The starting design is a 118-residue nanobody that sits with all three of its binding loops, the CDRs, against the Rieske iron-sulfur subunit of the cytochrome bc1 complex from an unclassified Pseudonocardia. Every structure here is predicted, and every verdict on binding is computed from those models, not measured.

The target sequence: MPAGLTAVDDVPVGGGRVFAEQRVVVTRPDANTVLAFDATCPHQGCLVDQVSRAGISCPCHGSLFAVSDGAPLDGPARAPLTSRPVRVESGQVVLA

The starting nanobody: EVQLVESGGGVVQPGRSLRLSCAASGFTISDGWMHWVRQAPGKGLEWIGNIDEDGETLYNPSLKSLVTISRDDSTNTLYLQMNSLRAEDTAIYYCARFRGTPKAVRYWGKGTLVTVSS

Most contacts fall on a target loop running from P72 to R78. The binder's W33 lies along it, H35 and F98 meet the target's L73, and D52 and E53 form salt bridges with its R78. In CDR3, R99 and G100 engage the target's D74, while T101 and R106 rest against its G62 and A54, respectively.

What does F98Y, which adds a hydroxyl to a CDR3 ring, do? It is predicted to weaken binding, so the starting design remains the incumbent, the best so far. Phenylalanine nestles against the target's L64 and L73, whereas the tyrosine variant cannot be placed reliably. A polar tip may be unwelcome beside these leucines.

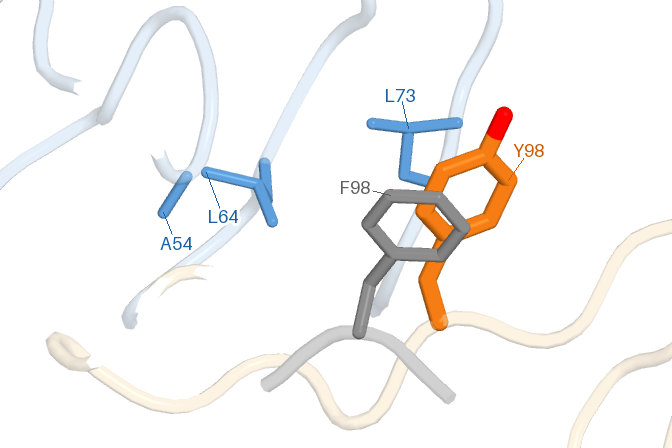
F98Y is shown with the old side chain in gray, the new one in orange, and target residues A54, L64 and L73 in blue. These views use one predicted model apiece and draw its polar contacts as dashes; the text follows the consensus of the predictions, so the two can differ.

How does tyrosine fare in CDR1, as H35Y? It ranks far lower. Histidine touches the target's L73 and hydrogen-bonds to its backbone. The variant has no trustworthy bound model, so crowding by the larger ring is only a plausible explanation.

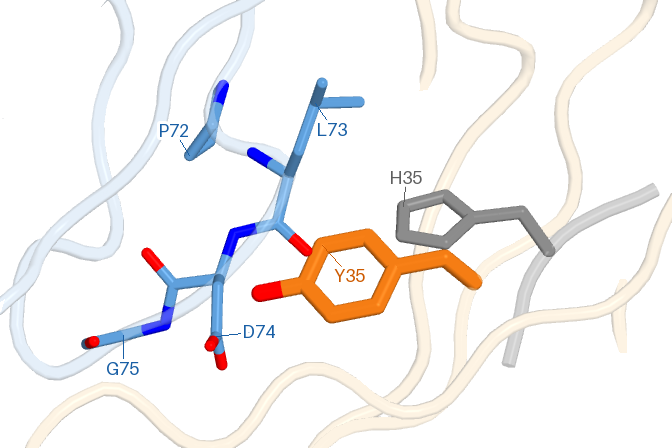
H35Y is shown beside target residues P72, L73, D74 and G75.

What about R99Y, exchanging a CDR3 charge for an aromatic ring? The modelled interaction gets stronger, and this becomes the incumbent. Arginine's salt bridge with the target's D74 disappears, and tyrosine only grazes L64 and D74. Elsewhere, however, the binder's W47 gains contact with the target's A71, and its L58 with P72. The benefit may come from how the whole nanobody settles.

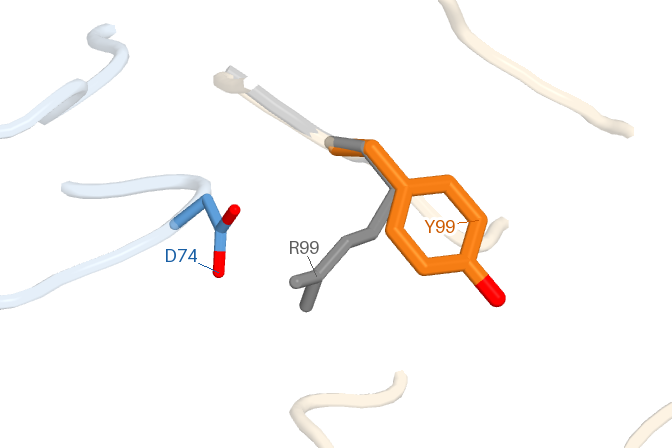
R99Y appears with the target's D74.

Does removing a CDR3 side chain with R106G help or hurt? It is predicted to strengthen binding, and joins Y99 in the incumbent. Arginine hydrogen-bonds to the backbone of the target's R53 and leans on A54, while glycine keeps only a faint contact with A54. The two arginines lie close in the starting model, so relief of charge repulsion is possible, but the contacts lost here do not explain the gain.

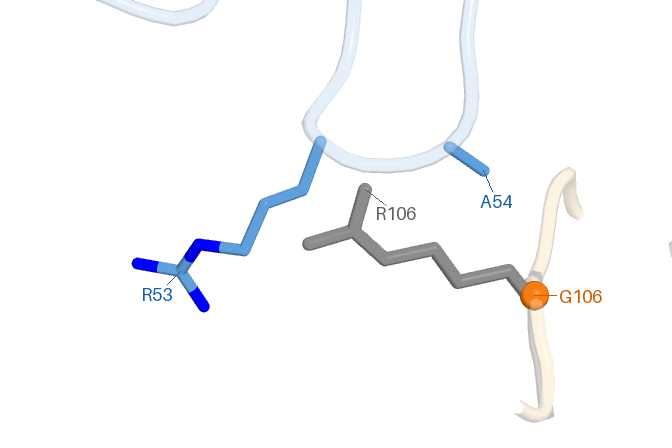
R106G appears with the target's R53 and A54.

What happens when T101Y enlarges another CDR3 residue? The ranking is essentially unchanged, and the incumbent keeps threonine. That small side chain rests on the target's G62, while tyrosine merely brushes G62 and D74. The extra bulk seems to find little to hold.

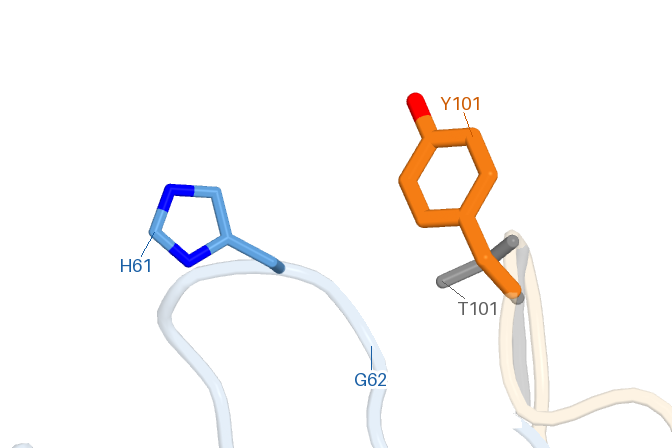
T101Y is drawn near target residues H61 and G62.

Can isoleucine stand in for the CDR3 phenylalanine, as F98I? It underperforms in silico by a wide margin, leaving no dependable picture of the complex. Isoleucine is also hydrophobic, which suggests that contact with the target's L64 and L73 depends on shape as well as greasiness.

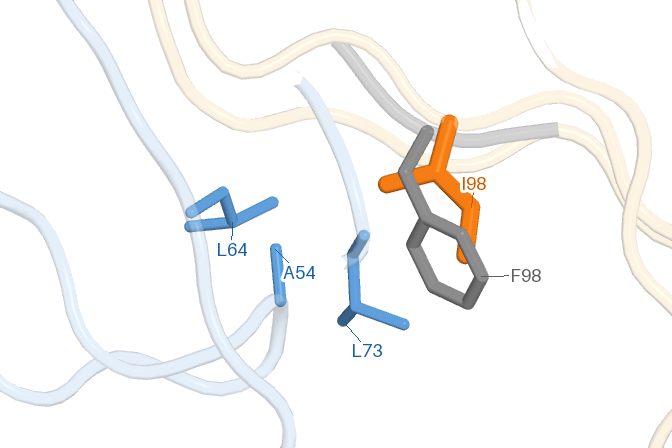
F98I is drawn with target residues A54, L64 and L73.

How does N50D, turning a CDR2 amide into an acid, compare? It is strongly disfavored by the calculation. Asparagine hydrogen-bonds to the backbone of the target's P72, and the variant's placement is uncertain. Aspartate is similar in size but normally cannot donate a side-chain hydrogen bond, so it may leave a negative charge facing a backbone oxygen.

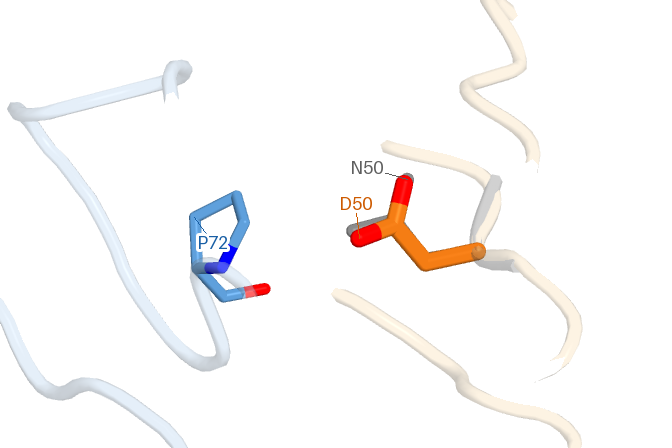
The N50D variant is laid onto the incumbent's pose, beside the target's P72.

What does leucine bring to CDR1 in H35L? The modelled interaction gets weaker, and histidine stays. Leucine still touches the target's L73 but gives up the hydrogen bond to its backbone. The binder's W47 gains contact with the target's P72, and its L58 replaces D52 in lying against the target's R78. Those adjustments apparently fall short of compensating for leucine's fit.

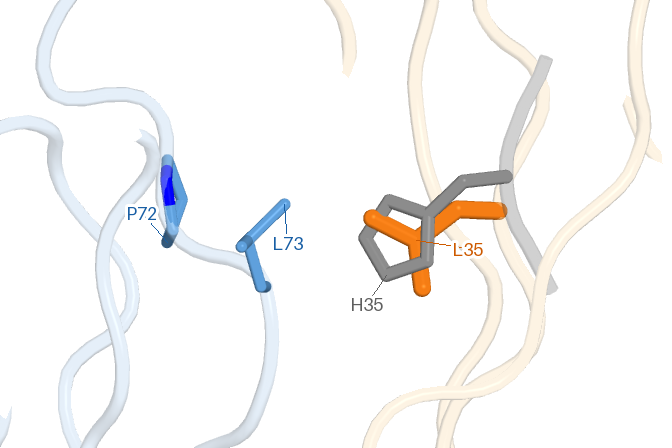
H35L is shown with the target's P72 and L73.

Where does F98V, a smaller hydrophobic residue in CDR3, land? It ranks far below the incumbent, with no convincing bound arrangement. Valine may be too short to span the target's L64 and L73 as phenylalanine does.

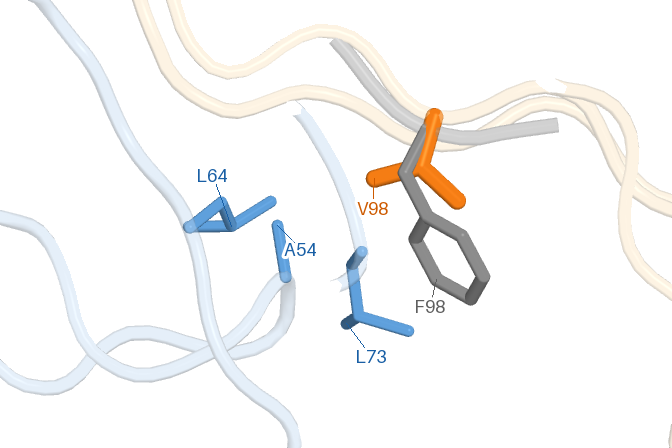
F98V is shown among target residues A54, L64 and L73.

And a small polar residue there, F98S? This substitution is predicted to weaken binding greatly. The variant's position is unresolved, but serine would offer the target's L64 and L73 almost none of the ring's nonpolar surface.

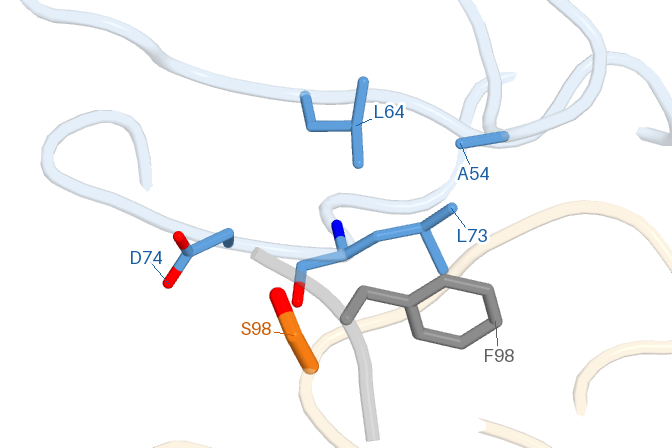
The F98S variant is overlaid on the incumbent's pose, with target residues A54, L64, L73 and D74.

How does valine do in CDR1, as H35V? It outperforms the incumbent in silico and is carried forward with Y99 and G106. Like leucine, valine keeps contact with the target's L73 and loses the hydrogen bond. This time the binder's framework gains backbone hydrogen bonds, from L45 to the target's S68 and from W47 to its D69, and W47 also meets P72. A compact side chain may let the framework approach in a way that histidine, leucine and tyrosine do not.

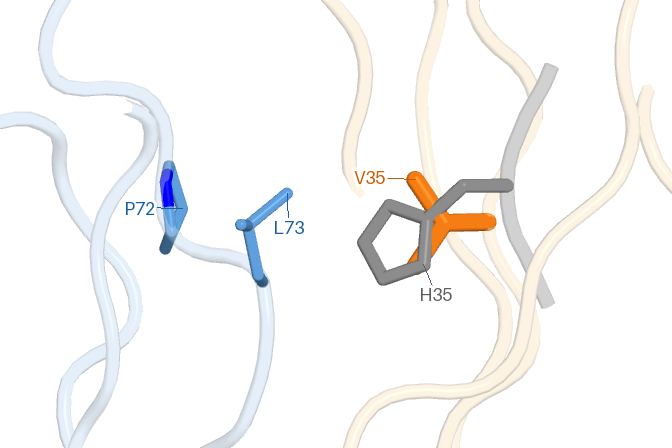
H35V is shown with the target's P72 and L73.

What if Y99R now returns arginine to CDR3? The two designs rank about level, so tyrosine stays. Both residues only skim the target's L64 and D74, and arginine does not recover its salt bridge. Tyrosine's earlier advantage therefore seems to depend on the surrounding design, which has since changed at positions 35 and 106.

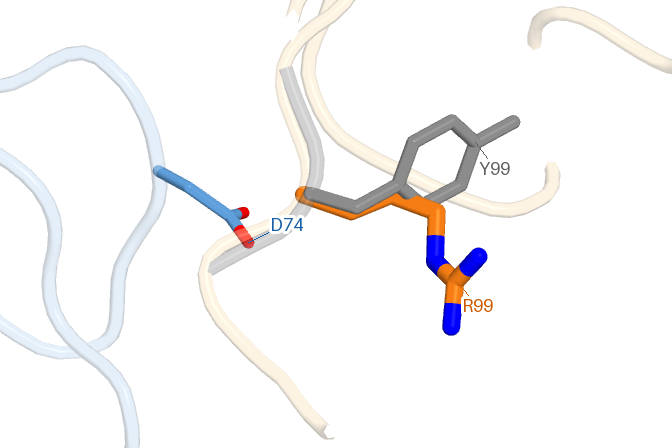
Y99R appears beside the target's D74.

What follows from W33A, trimming the CDR1 tryptophan to a methyl group? The modelled interaction gets much weaker, and no reliable complex emerges. Tryptophan covers the target's P72, L73, D74, G75 and R78, a stretch that alanine is presumably far too small to reach across.

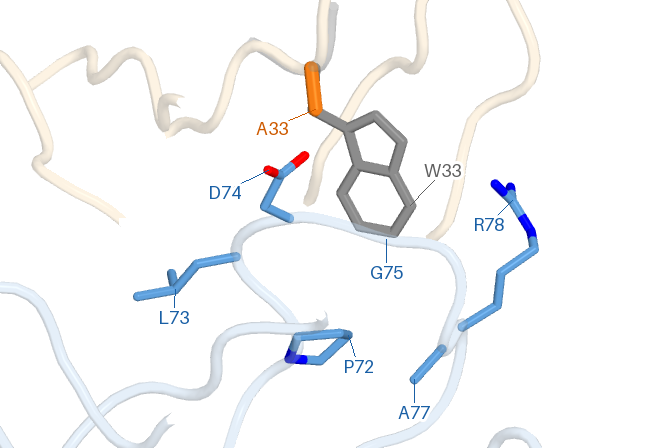
The W33A variant is laid onto the incumbent's pose, with target residues P72 to G75, A77 and R78.

Would a long, charged side chain serve there, as in W33R? It too is heavily disfavored by the calculation, and its binding mode is unclear. Arginine has reach but lacks the broad ring system that tryptophan spreads over the loop, and its charge might also repel the target's R78.

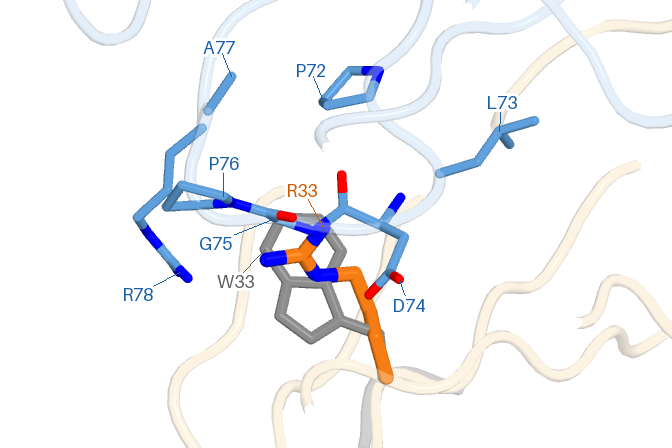
The W33R variant is overlaid on the incumbent's pose, with target residues P72 through R78.

How does CDR3 respond to proline in F98P? This trial ranks far lower, without a credible placement on the target. Proline removes the aromatic ring that meets the target's L64 and L73, and its constrained backbone may also distort the binder's loop.

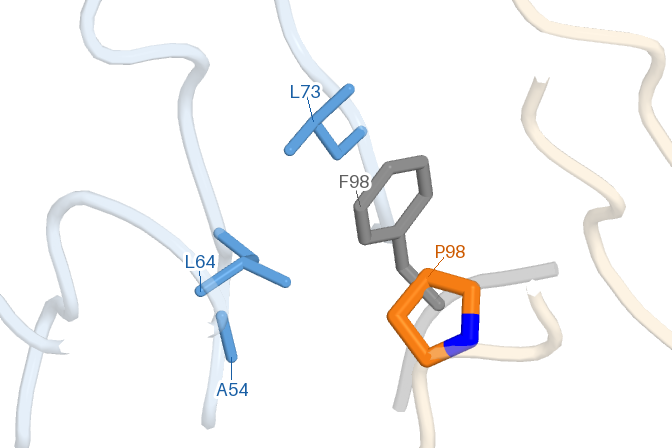
F98P is drawn near target residues A54, L64 and L73.

What comes of G100N, giving a CDR3 glycine a side chain? It underperforms in silico, so glycine stays. Asparagine hydrogen-bonds to the target's S57 and to the backbone of G62 and S63, and lies against G62 and L64. But glycine's backbone hydrogen bond to the target's D74 is lost, as is the contact of the binder's T101 with G62. The original loop arrangement appears to be worth more than the new contacts.

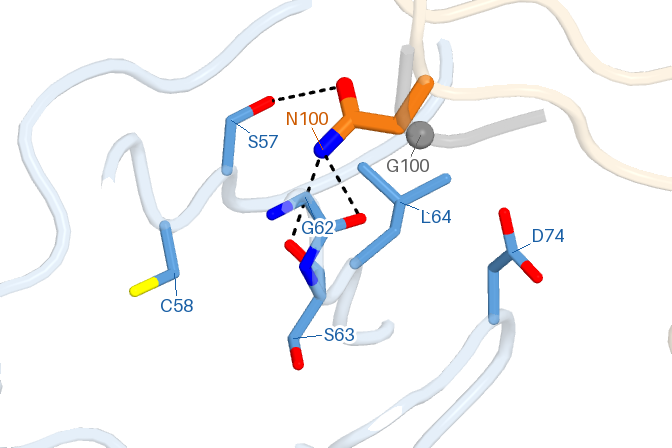
G100N is shown with target residues S57, C58, G62, S63, L64 and D74.

The best design overall carries H35V, R99Y and R106G. It ranks far higher than the start, and its interface is predicted with confidence.

Its sequence: EVQLVESGGGVVQPGRSLRLSCAASGFTISDGWMVWVRQAPGKGLEWIGNIDEDGETLYNPSLKSLVTISRDDSTNTLYLQMNSLRAEDTAIYYCARFYGTPKAVGYWGKGTLVTVSS

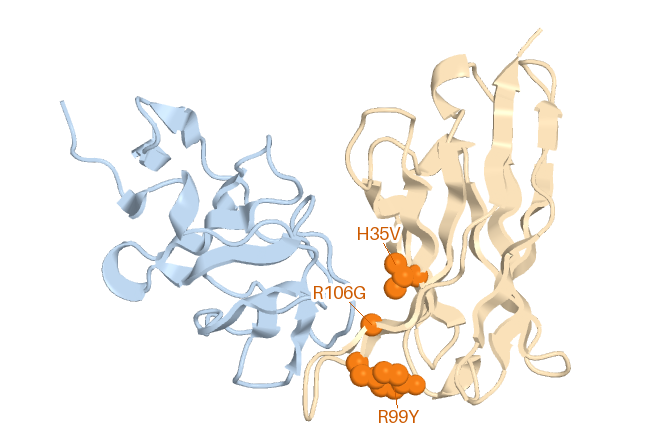
The final complex shows the target in pale blue, the binder in pale orange, and the side chains that differ from the start as orange spheres.

Against this target, the predictions favor a binder that covers the P72 to R78 loop and nearby L64 with two aromatic anchors, tryptophan at binder position 33 and phenylalanine at 98. Every replacement tried at either ranks lower, even tyrosine at 98. They also favor compact valine at 35, a hydrogen-bond-donating asparagine at 50, and glycine at 100, whose backbone reaches the target's D74. Around this core, the final model pairs the binder's D52 with the target's R78, and the framework backbone at L45 and W47 with the target's S68 and D69, though no substitution tests those binder residues directly.

Binder positions 99 and 101 look more tolerant, with tyrosine at 99 matching or beating arginine depending on context, and glycine is preferred to arginine at 106. What the calculations discourage is losing either aromatic anchor, placing leucine or tyrosine at 35, putting an acid at 50, or trading the backbone hydrogen bond at 100 for side-chain contacts.